# A helical minibinder against ZntR: design notebook

Target: HTH-type transcriptional regulator ZntR, from bacteria (possibly one domain of it).

Target sequence: MGGHVREEAGARIGELAREFGLNPRTLRYYESVGLLRPRRTPSGYRVYVGTDRERLRFVLRAKRAGFTLREMREVVELKDRGQVPCEHVRRQVERKLQEVEARLQALQALQDELQRLRQRAGRQRSRIPCVCPILEGLRDRVEPRSPHVPAGRNKAEGGGRPSP

Starting binder, a 92-residue minibinder: SEALRKRLKRLMKRHKMLRKALKAIMARVKRLKEMIARVQAKGPSKKSDKMLKKLFKMLEKAENRQDAIEDAGLETDVKMYRTRQRMAAEAQ

The predicted pose of the binder on its target:
Amino acid sequence: MGGHVREEAGARIGELAREFGLNPRTLRYYESVGLLRPRRTPSGYRVYVGTDRERLRFVLRAKRAGFTLREMREVVELKDRGQVPCEHVRRQVERKLQEVEARLQALQALQDELQRLRQRAGRQRSRIPCVCPILEGLRDRVEPRSPHVPAGRNKAEGGGRPSP
Amino acid sequence: SEALRKRLKRLMKRHKMLRKALKAIMARVKRLKEMIARVQAKGPSKKSDKMLKKLFKMLEKAENRQDAIEDAGLETDVKMYRTRQRMAAEAQ
Repeated sequence: MGGHVREEAGARIGELAREFGLNPRTLRYYESVGLLRPRRTPSGYRVYVGTDRERLRFVLRAKRAGFTLREMREVVELKDRGQVPCEHVRRQVERKLQEVEARLQALQALQDELQRLRQRAGRQRSRIPCVCPILEGLRDRVEPRSPHVPAGRNKAEGGGRPSP
Repeated sequence: SEALRKRLKRLMKRHKMLRKALKAIMARVKRLKEMIARVQAKGPSKKSDKMLKKLFKMLEKAENRQDAIEDAGLETDVKMYRTRQRMAAEAQ
């Protein structure tokens, strides 16, 4: 990997952006929201050092895993205070896993319902003019306890779209 | 040596000019961010959206200019450091 950033000399914004395959605008955005805090030389010029690389690696990994900017900021603030954020991150991961599990269960329930509809459609004999007998058969089979069917709560969906 | 002293003098003049340029561009960036904030506070409209598009383009250009000034400044600082080291070595 060419263009490696040096810890002692510090990196310029363009060098750091190239190392991580990012646009300098993205790095300026992360600075504006508190995820990066570049140092300044005695002459006043911004430089990015090893801790900035560590934070950027964390941010990119956390974004890929679906963490929000707020969640990432919480970890960075703990680290800035000299605390070890591992337990906080562990709790954040646990919450994300619970959200994913709930979504998977909702999708499995939907799959089961669609499979039941497909099987019933193979036996359904409807001569009534309608848009789709399969879907209208679903309405006919709705139990009085249909509110009991777990509605997917639309909790945090995987792969949230980042905004630049 | 005489060549090294002349080189250091040129680098110091460039350093002073770049520090002045940095202060000026940082003030421009700050003013542009303040202008954007004021337009945003008025709420969305076709007129404010068009103004914000212009201001964001000006901000990006100013920020790119600041990056370029900082790049040149860091390079100049390194050259000054190296020149001073070579002068010290020749004095031994």

All structures and binding effects below came from computation; none was measured in a laboratory.

## Two helices against Tyr45 and the arginines

For Arg19→Tyr/Glu70→Gln, predicted binding to the target was far lower, so the starting design remained the parent, the best design so far. In the parent, Arg19 on helix 1 lay against the target's Ser43. Glu70 on helix 2 made salt bridges with the target's Arg40 and Arg46 and also packed on Tyr45 and Arg46. The variant's modelled placement was too uncertain to read new contacts from. Gln has no charge to offer those arginines, which may have contributed, but the two edits were not separated.

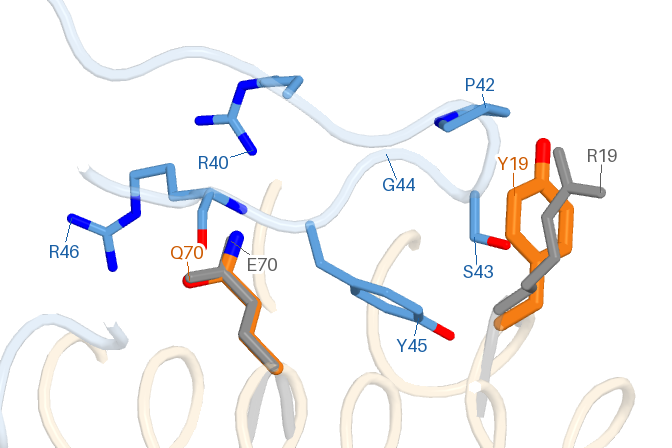
Close-up of Arg19→Tyr/Glu70→Gln, the variant laid onto the earlier design's pose, with old side chains gray, new ones orange and target residues, including Ser43, Tyr45 and Arg46, blue. These views use one predicted model apiece and draw its polar contacts as dashes; some don't hold up in repeat predictions, and the text doesn't count them.

The next design carried Glu63→Gln/Asp67→Pro, and its binding was predicted to be far weaker than the parent's; the parent was kept. Both positions are on helix 2. Glu63 had packed on the target's Arg28 and formed a salt bridge with it, while Asp67 had bridged Arg28 and Arg46 and rested on Ile13. No dependable arrangement emerged for the variant. Together the edits removed two negative charges facing target arginines, a likely part of the loss, though neither was tested alone.

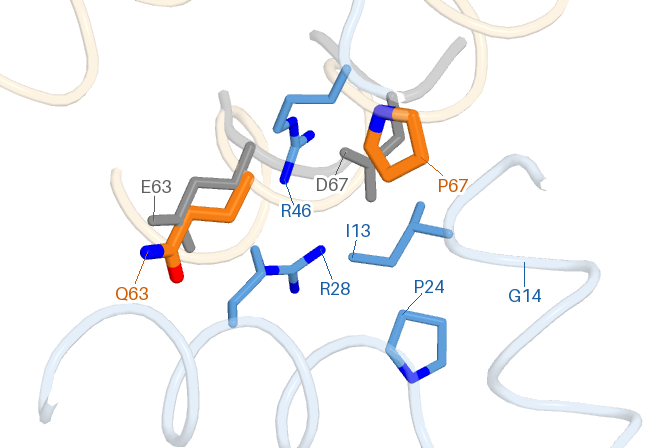
Close-up of Glu63→Gln/Asp67→Pro, the variant laid onto the earlier design's pose, with the target's Ile13, Pro24, Arg28 and Arg46.

The complex formed by the target and the binder bearing Ile69→Met/Glu70→Phe/Leu74→Met was likely far looser than the parent's, and the parent stood. On helix 2, Ile69 had only brushed the target's Tyr45, Glu70 had paired with Arg40 and Arg46, and Leu74 had packed on Arg12, Tyr45 and Val47. The prediction left the variant's contacts unresolved. Phe cannot replace an acid's salt bridges, which may have mattered here, but three edits share this result.

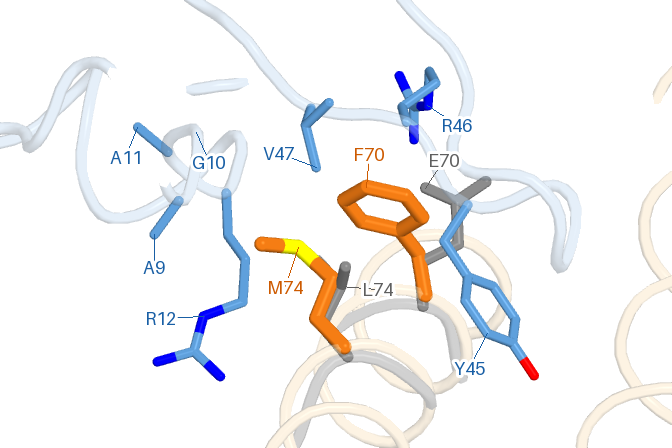
Close-up of Glu70→Phe/Leu74→Met, the variant laid onto the earlier design's pose, with the target's Arg12, Tyr45, Arg46 and Val47.

The grip of the Leu18→Gly/Gly73→Asn variant on the target was predicted to loosen greatly, and the parent went forward unchanged. Leu18 on helix 1 and Gly73 on helix 2 had each made only slight contact with the target's Tyr45. The variant's position on the target could not be modelled with confidence. Such small starting contacts do not explain so large a drop, and the pair leaves open which edit was responsible.

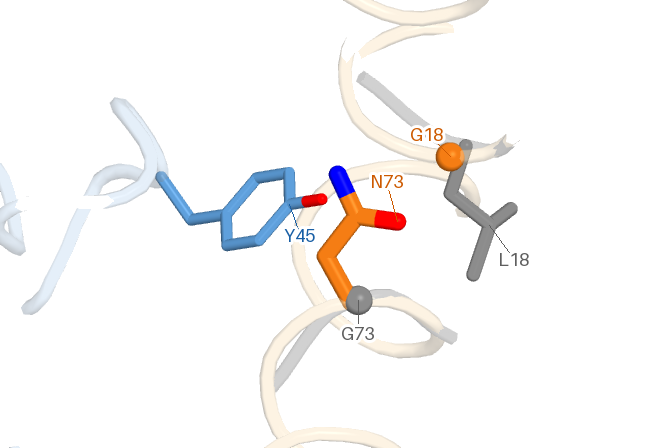
Close-up of Leu18→Gly/Gly73→Asn, the variant laid onto the earlier design's pose, with the target's Tyr45.

## The middle of helix 2

Put simply, Gln66→Glu was predicted to make this binder stick to the target about as well as before, and the parent was retained. Gln66, midway along helix 2, had lightly touched the target's Arg40 and Arg46. Glu66 formed salt bridges with both and with Arg28. An acid plainly suits this basic patch, yet the contacts do not show why three new salt bridges brought no predicted gain.

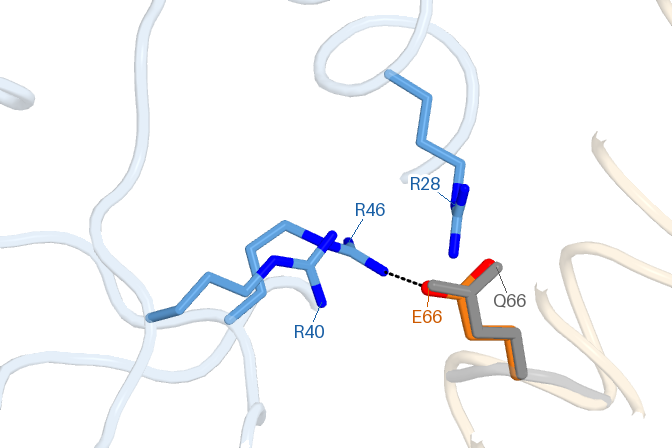
Close-up of Gln66→Glu with the target's Arg28, Arg40 and Arg46.

For Glu70→Asp, predicted binding to the target was about steady, and the parent did not change. Glu70 had bridged the target's Arg40 and Arg46 and packed on Tyr45 and Arg46. Asp70 kept its packing and salt bridge with Arg46 but lost Arg40 and Tyr45, perhaps because its side chain is shorter. Elsewhere, the binder's Asn64 gained a hydrogen bond to the target's Arg28.

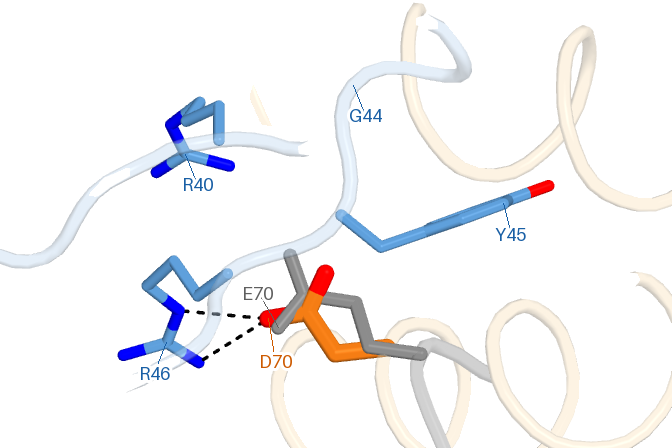
Close-up of Glu70→Asp with the target's Arg40, Gly44, Tyr45 and Arg46.

The Leu74→His variant came next, and its binding was predicted to be stronger than the parent's; it became the new parent. Leu74, on helix 2, had packed on the target's Arg12, Tyr45 and Val47. His74 kept Arg12 and Tyr45, gave up Val47, and hydrogen-bonded to the backbone of Arg46. The binder's Glu70 also gained a hydrogen bond to that backbone, and Asn64 gained one to Arg28, while Asp71 no longer packed on Arg12. His is both aromatic and polar, so it probably suits a site offering a tyrosine ring beside exposed backbone.

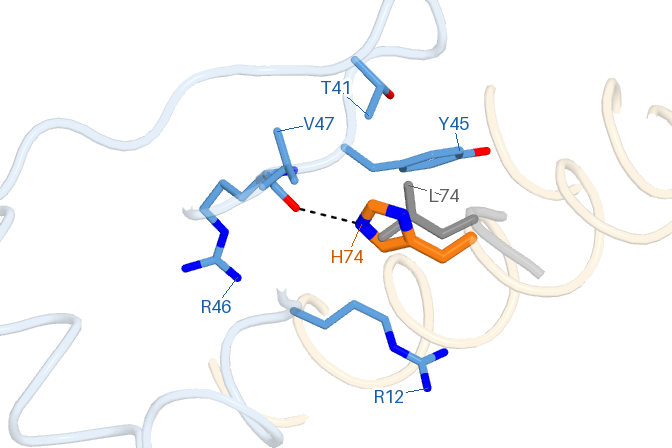
Close-up of Leu74→His with the target's Arg12, Thr41, Tyr45, Arg46 and Val47.

The complex formed by the target and the binder bearing Glu63→Val/Asp67→Ser was likely far looser than the parent's, so the His74 design remained the parent. Glu63 had packed on and bridged the target's Arg28; Asp67 had bridged Arg28 and Arg46 and touched Ile13. The variant gave no trustworthy set of replacement contacts. Neither Val nor Ser carries a charge to pair with these arginines, a plausible cause, but the edits were made together.

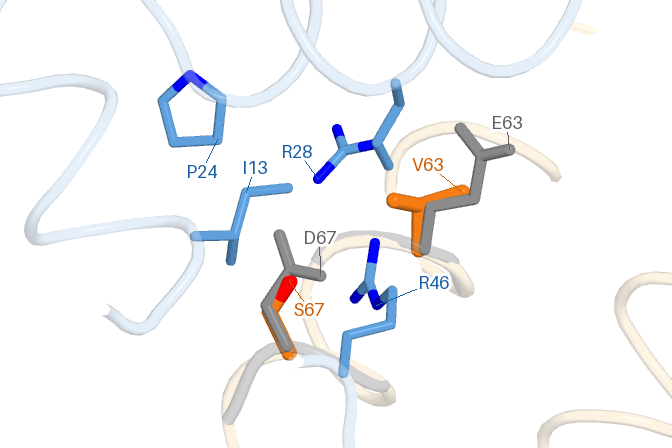
Close-up of Glu63→Val/Asp67→Ser, the variant laid onto the earlier design's pose, with the target's Ile13, Pro24, Arg28 and Arg46.

The grip of the Glu70→Asp variant, now built on the His74 parent, was predicted to loosen, and the parent was kept. Here Glu70 had bridged the target's Arg40 and Arg46, packed on Tyr45 and Arg46, and hydrogen-bonded to the Arg46 backbone. Asp70 merely grazed Arg12, Tyr45 and Arg46, although the binder's Asp71 regained packing on Arg12. The charge was unchanged, so the shorter side chain is the likelier reason. The same edit had been neutral with Leu74, which shows that its effect depends on the surrounding residues.

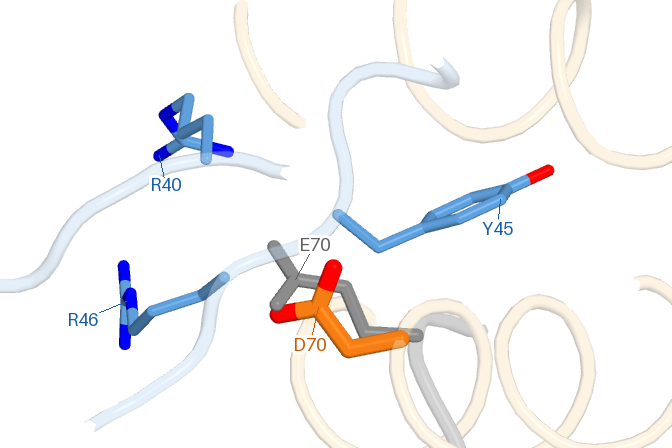
Close-up of Glu70→Asp with the target's Arg40, Tyr45 and Arg46.

## From Arg25 to the Ser43 loop

Put simply, Glu63→Trp/Asn64→Asp/Glu70→Asp was predicted to make this binder stick to the target more tightly, and the triple variant became the parent. Glu63 had packed on and bridged the target's Arg28. Trp63 packed on Arg28, Tyr29 and Ser32, and its backbone hydrogen-bonded to Arg28. Asp64 exchanged Asn64's hydrogen bond to Arg28 for packing and a salt bridge with Arg25. Asp70 held on to Tyr45 and Arg46 but lost the Arg40 bridge and the bond to the Arg46 backbone. The binder's Glu60 now packed on Arg25, and Gln66 hydrogen-bonded to Arg28. Trp's broad aromatic surface may have helped, but the three edits cannot be ranked.

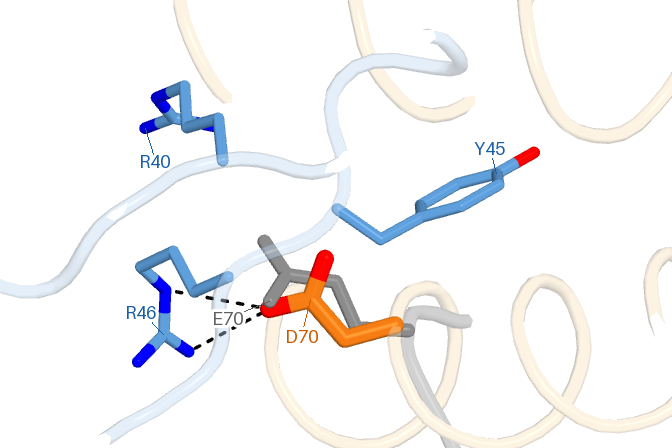
Close-up of Glu70→Asp with the target's Arg40, Tyr45 and Arg46.

For His15→Lys/Arg19→Glu/Trp63→Gln, predicted binding to the target was far lower, and the parent was unchanged. On helix 1, His15 had slightly touched the target's Ser43 and Tyr45, while Arg19 had packed on Ser43 and hydrogen-bonded to its backbone. On helix 2, Trp63 had covered Arg28, Tyr29 and Ser32. The model offered no clear picture of the new interface. Gln lacks Trp's aromatic surface, which may be part of the story, but no edit was isolated.

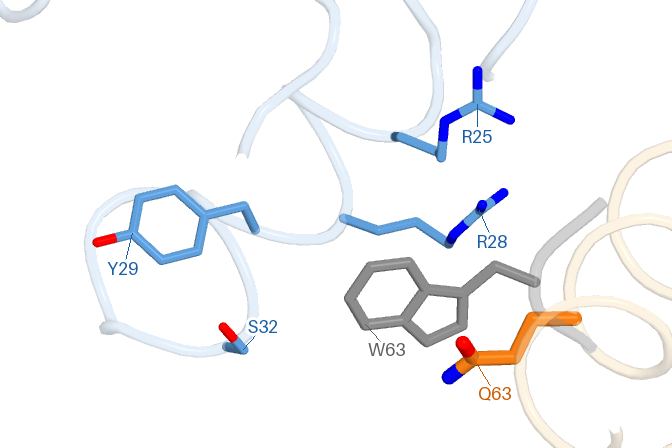
Close-up of Trp63→Gln with the target's Arg25, Arg28, Tyr29 and Ser32.

The Asp64→Asn/Gly73→Leu variant followed, its binding predicted to be far weaker than the parent's, and the parent stayed in place. Asp64 had packed on and bridged the target's Arg25; Asn64 hydrogen-bonded to Arg28 instead. Gly73 had skimmed Tyr45, whereas Leu73 packed on it. The whole binder shifted. His15 gained packing and a hydrogen bond at Ser43, and Asp71 packed on Arg12, but Arg19 lost its bond to the Ser43 backbone, Leu22 its packing on Tyr45, and Trp63 its packing on Tyr29. Leu is much larger than Gly and may have forced the shift, though the pair does not prove it.

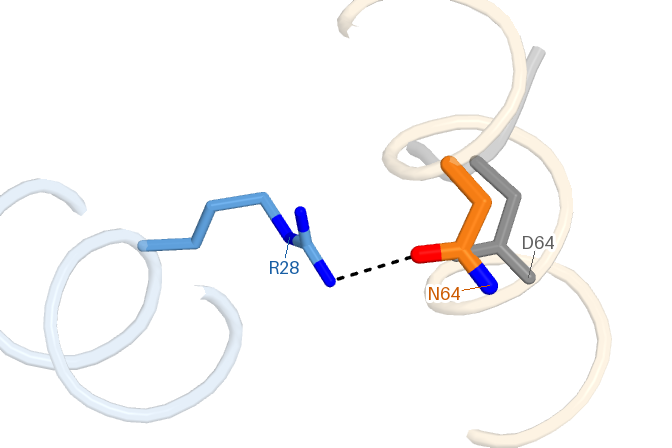
Close-up of Asp64→Asn, the old binder laid onto the new pose, with the target's Arg28.

The complex formed by the target and the binder bearing Leu18→Val/Asp70→Phe/His74→Asn was likely far looser than the parent's, which was carried on. Leu18 on helix 1 had barely met the target's Tyr45. On helix 2, Asp70 had packed on Tyr45 and Arg46 and bridged Arg46, and His74 had packed on Arg12 and Tyr45 while hydrogen-bonding to the Arg46 backbone. The variant's own contacts remained undefined. Losing the acid at 70 probably hurt, but the other two edits may have too.

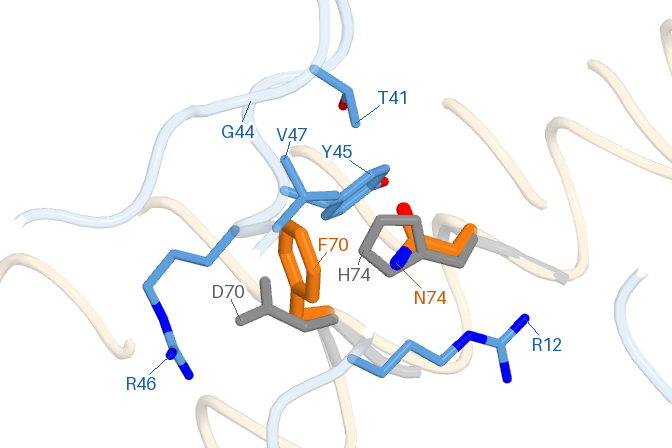
Close-up of Asp70→Phe/His74→Asn, the variant laid onto the earlier design's pose, with the target's Arg12, Tyr45, Arg46 and Val47.

The grip of the Glu60→Tyr variant on the target was predicted to stay about the same, and the parent was not replaced. Glu60, on helix 2, had packed on the target's Arg25 and formed a salt bridge with it. Tyr60 kept the packing and lost the bridge. An aromatic ring can rest well against an arginine, which may have offset the missing charge.

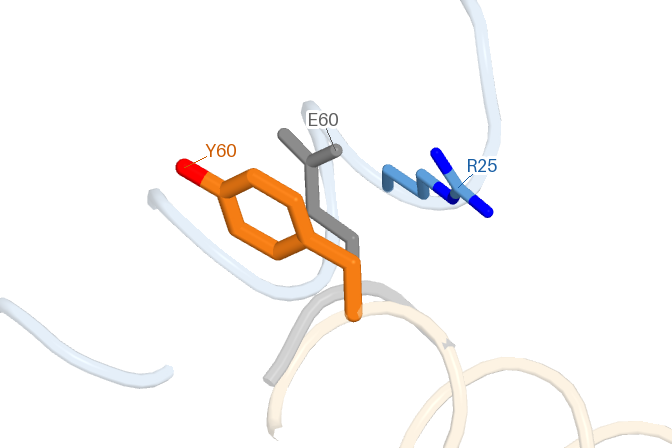
Close-up of Glu60→Tyr with the target's Arg25.

## Helix 2, from residue 64 to 75

Put simply, Gln66→Glu/Glu75→Asn was predicted to make this binder stick to the target more tightly, and the double variant became the parent. Gln66 had hydrogen-bonded to the target's Arg28; Glu66 bridged Arg28 and Arg46. Glu75 had scarcely reached Arg12, but Asn75 hydrogen-bonded to it. Asp70 regained a hydrogen bond to the Arg46 backbone. In exchange, the binder's Leu22 lost packing on Gly44, Met26 lost packing on Arg40, and Asp67 lost its bridge to Arg46. Glu66's added charge may have helped, but Gln66→Glu alone had been neutral in the starting design, so the gain cannot be assigned to either edit.

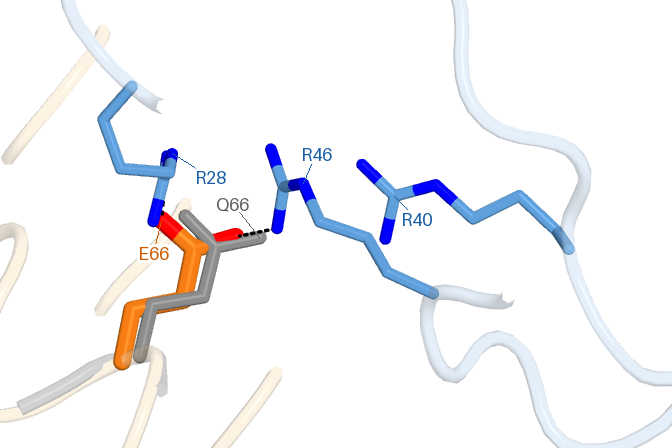
Close-up of Gln66→Glu with the target's Arg28, Arg40 and Arg46.

For Asp64→Trp, predicted binding to the target was lower, and the parent held. Asp64 had packed on and bridged the target's Arg25, whereas Trp64 found no lasting contact. Leu22 regained packing on Gly44 and Glu66 added a bridge to Arg40, but these did not make up the difference. Trp is uncharged and cannot replace the salt bridge with Arg25, the likely reason for the loss.

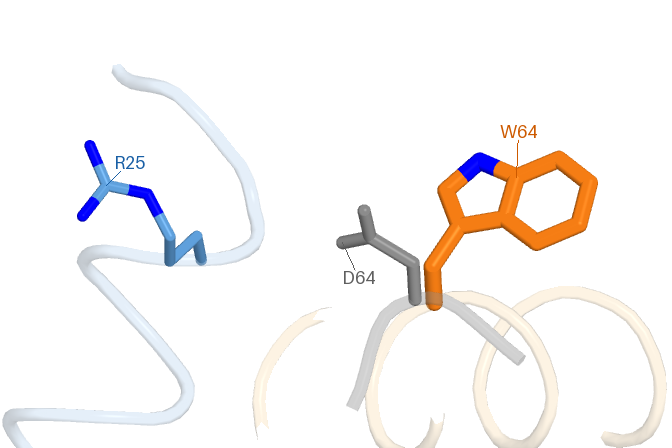
Close-up of Asp64→Trp with the target's Arg25.

The Glu66→Leu/Asp70→Val variant was assessed next, and its binding was predicted to be far weaker than the parent's; the parent was kept. Glu66 had bridged the target's Arg28 and Arg46, while Asp70 had packed on Tyr45 and hydrogen-bonded to the Arg46 backbone. How the variant would sit on the target stayed unclear. Two greasy side chains replaced two acids in a basic patch, a probable cause that the paired edits cannot divide between them.

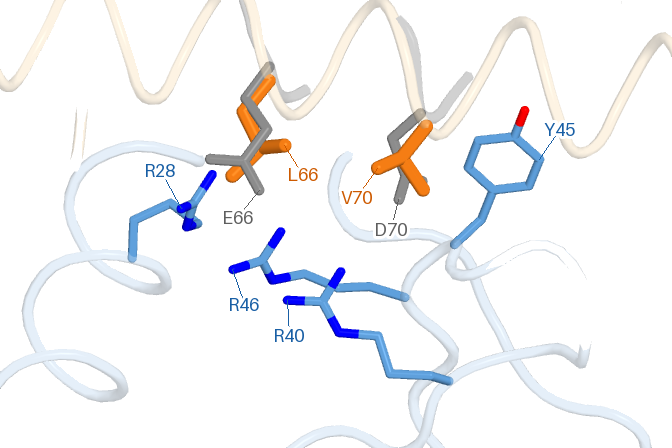
Close-up of Glu66→Leu/Asp70→Val, the variant laid onto the earlier design's pose, with the target's Arg28, Arg40, Tyr45 and Arg46.

The complex formed by the target and the binder bearing Glu66→Arg was likely far looser than the parent's, and the parent was retained. Glu66 had bridged the target's Arg28 and Arg46. Arg66 packed on Arg46 with like charges close together. Around it, Asp64 moved its salt bridge from Arg25 to Arg28, Asp67 and Asp70 bridged Arg46, Asp67 stopped packing on Arg28, and Trp63 lost Tyr29. Repulsion between the two arginines probably drove the loss.

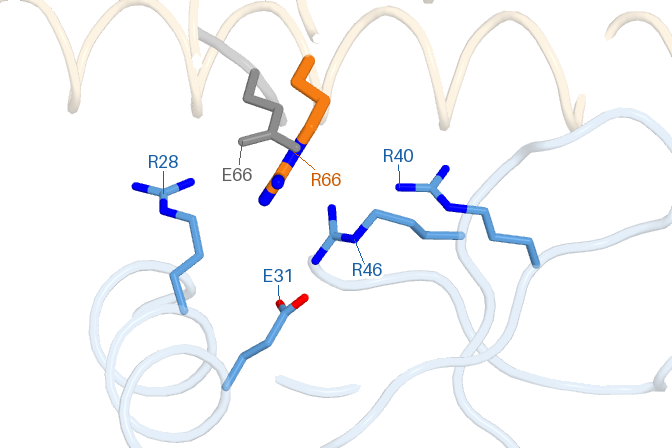
Close-up of Glu66→Arg with the target's Arg28, Glu31, Arg40 and Arg46.

## The assembled interface

The best design overall was the last parent, carrying Glu63→Trp/Asn64→Asp/Gln66→Glu/Glu70→Asp/Leu74→His/Glu75→Asn. Its binding was predicted to be far stronger than the starting design's.

Final sequence: SEALRKRLKRLMKRHKMLRKALKAIMARVKRLKEMIARVQAKGPSKKSDKMLKKLFKMLEKAWDREDAIDDAGHNTDVKMYRTRQRMAAEAQ

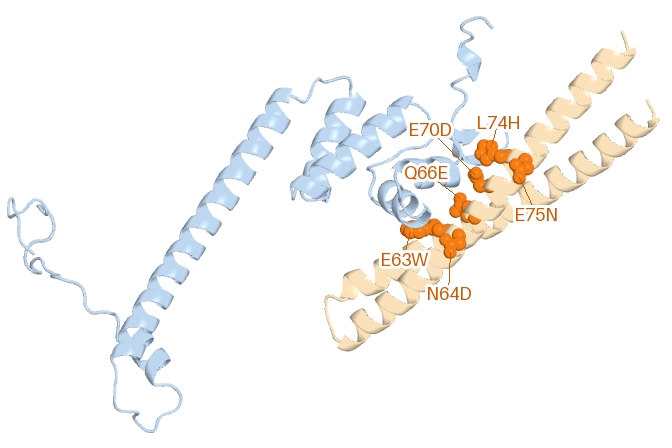
The whole final complex, with the target pale blue, the binder pale orange and the side chains that differ from the start shown as orange spheres.

## What this target wants from a binder

The predictions favor an acidic helix 2 laid across the target's arginines. Position 66 is the clearest case: Glu is favored over Arg, which was tested alone, and Leu failed only alongside another edit. Position 64 favors Asp facing Arg25; Trp there was worse by itself. Asp67 looks worth keeping, though Pro and Ser were each tried only with a change at 63. Position 70 favors an acid, with the choice between Glu and Asp depending on its neighbors. Gln, Phe and Val all fared badly there, but never alone.

Among these acids, the predictions favor a few other side chains. His at 74 gained on Leu in a direct test, meeting Arg12, Tyr45 and the Arg46 backbone. Trp at 63 covers Arg28, Tyr29 and Ser32, and Asn at 75 reaches Arg12, but both arrived with other edits. Position 60 tolerates either Glu or Tyr against Arg25.

On helix 1, Leu22 packs on Tyr45 in the final model, while changes at 15, 18 and 19 appeared only in combinations that lost badly. The same is true of Gly73 on helix 2, so caution is sensible at all four. Above all, the predictions advise against placing positive charge at 66 or stripping acids from the face that meets Arg25, Arg28 and Arg46.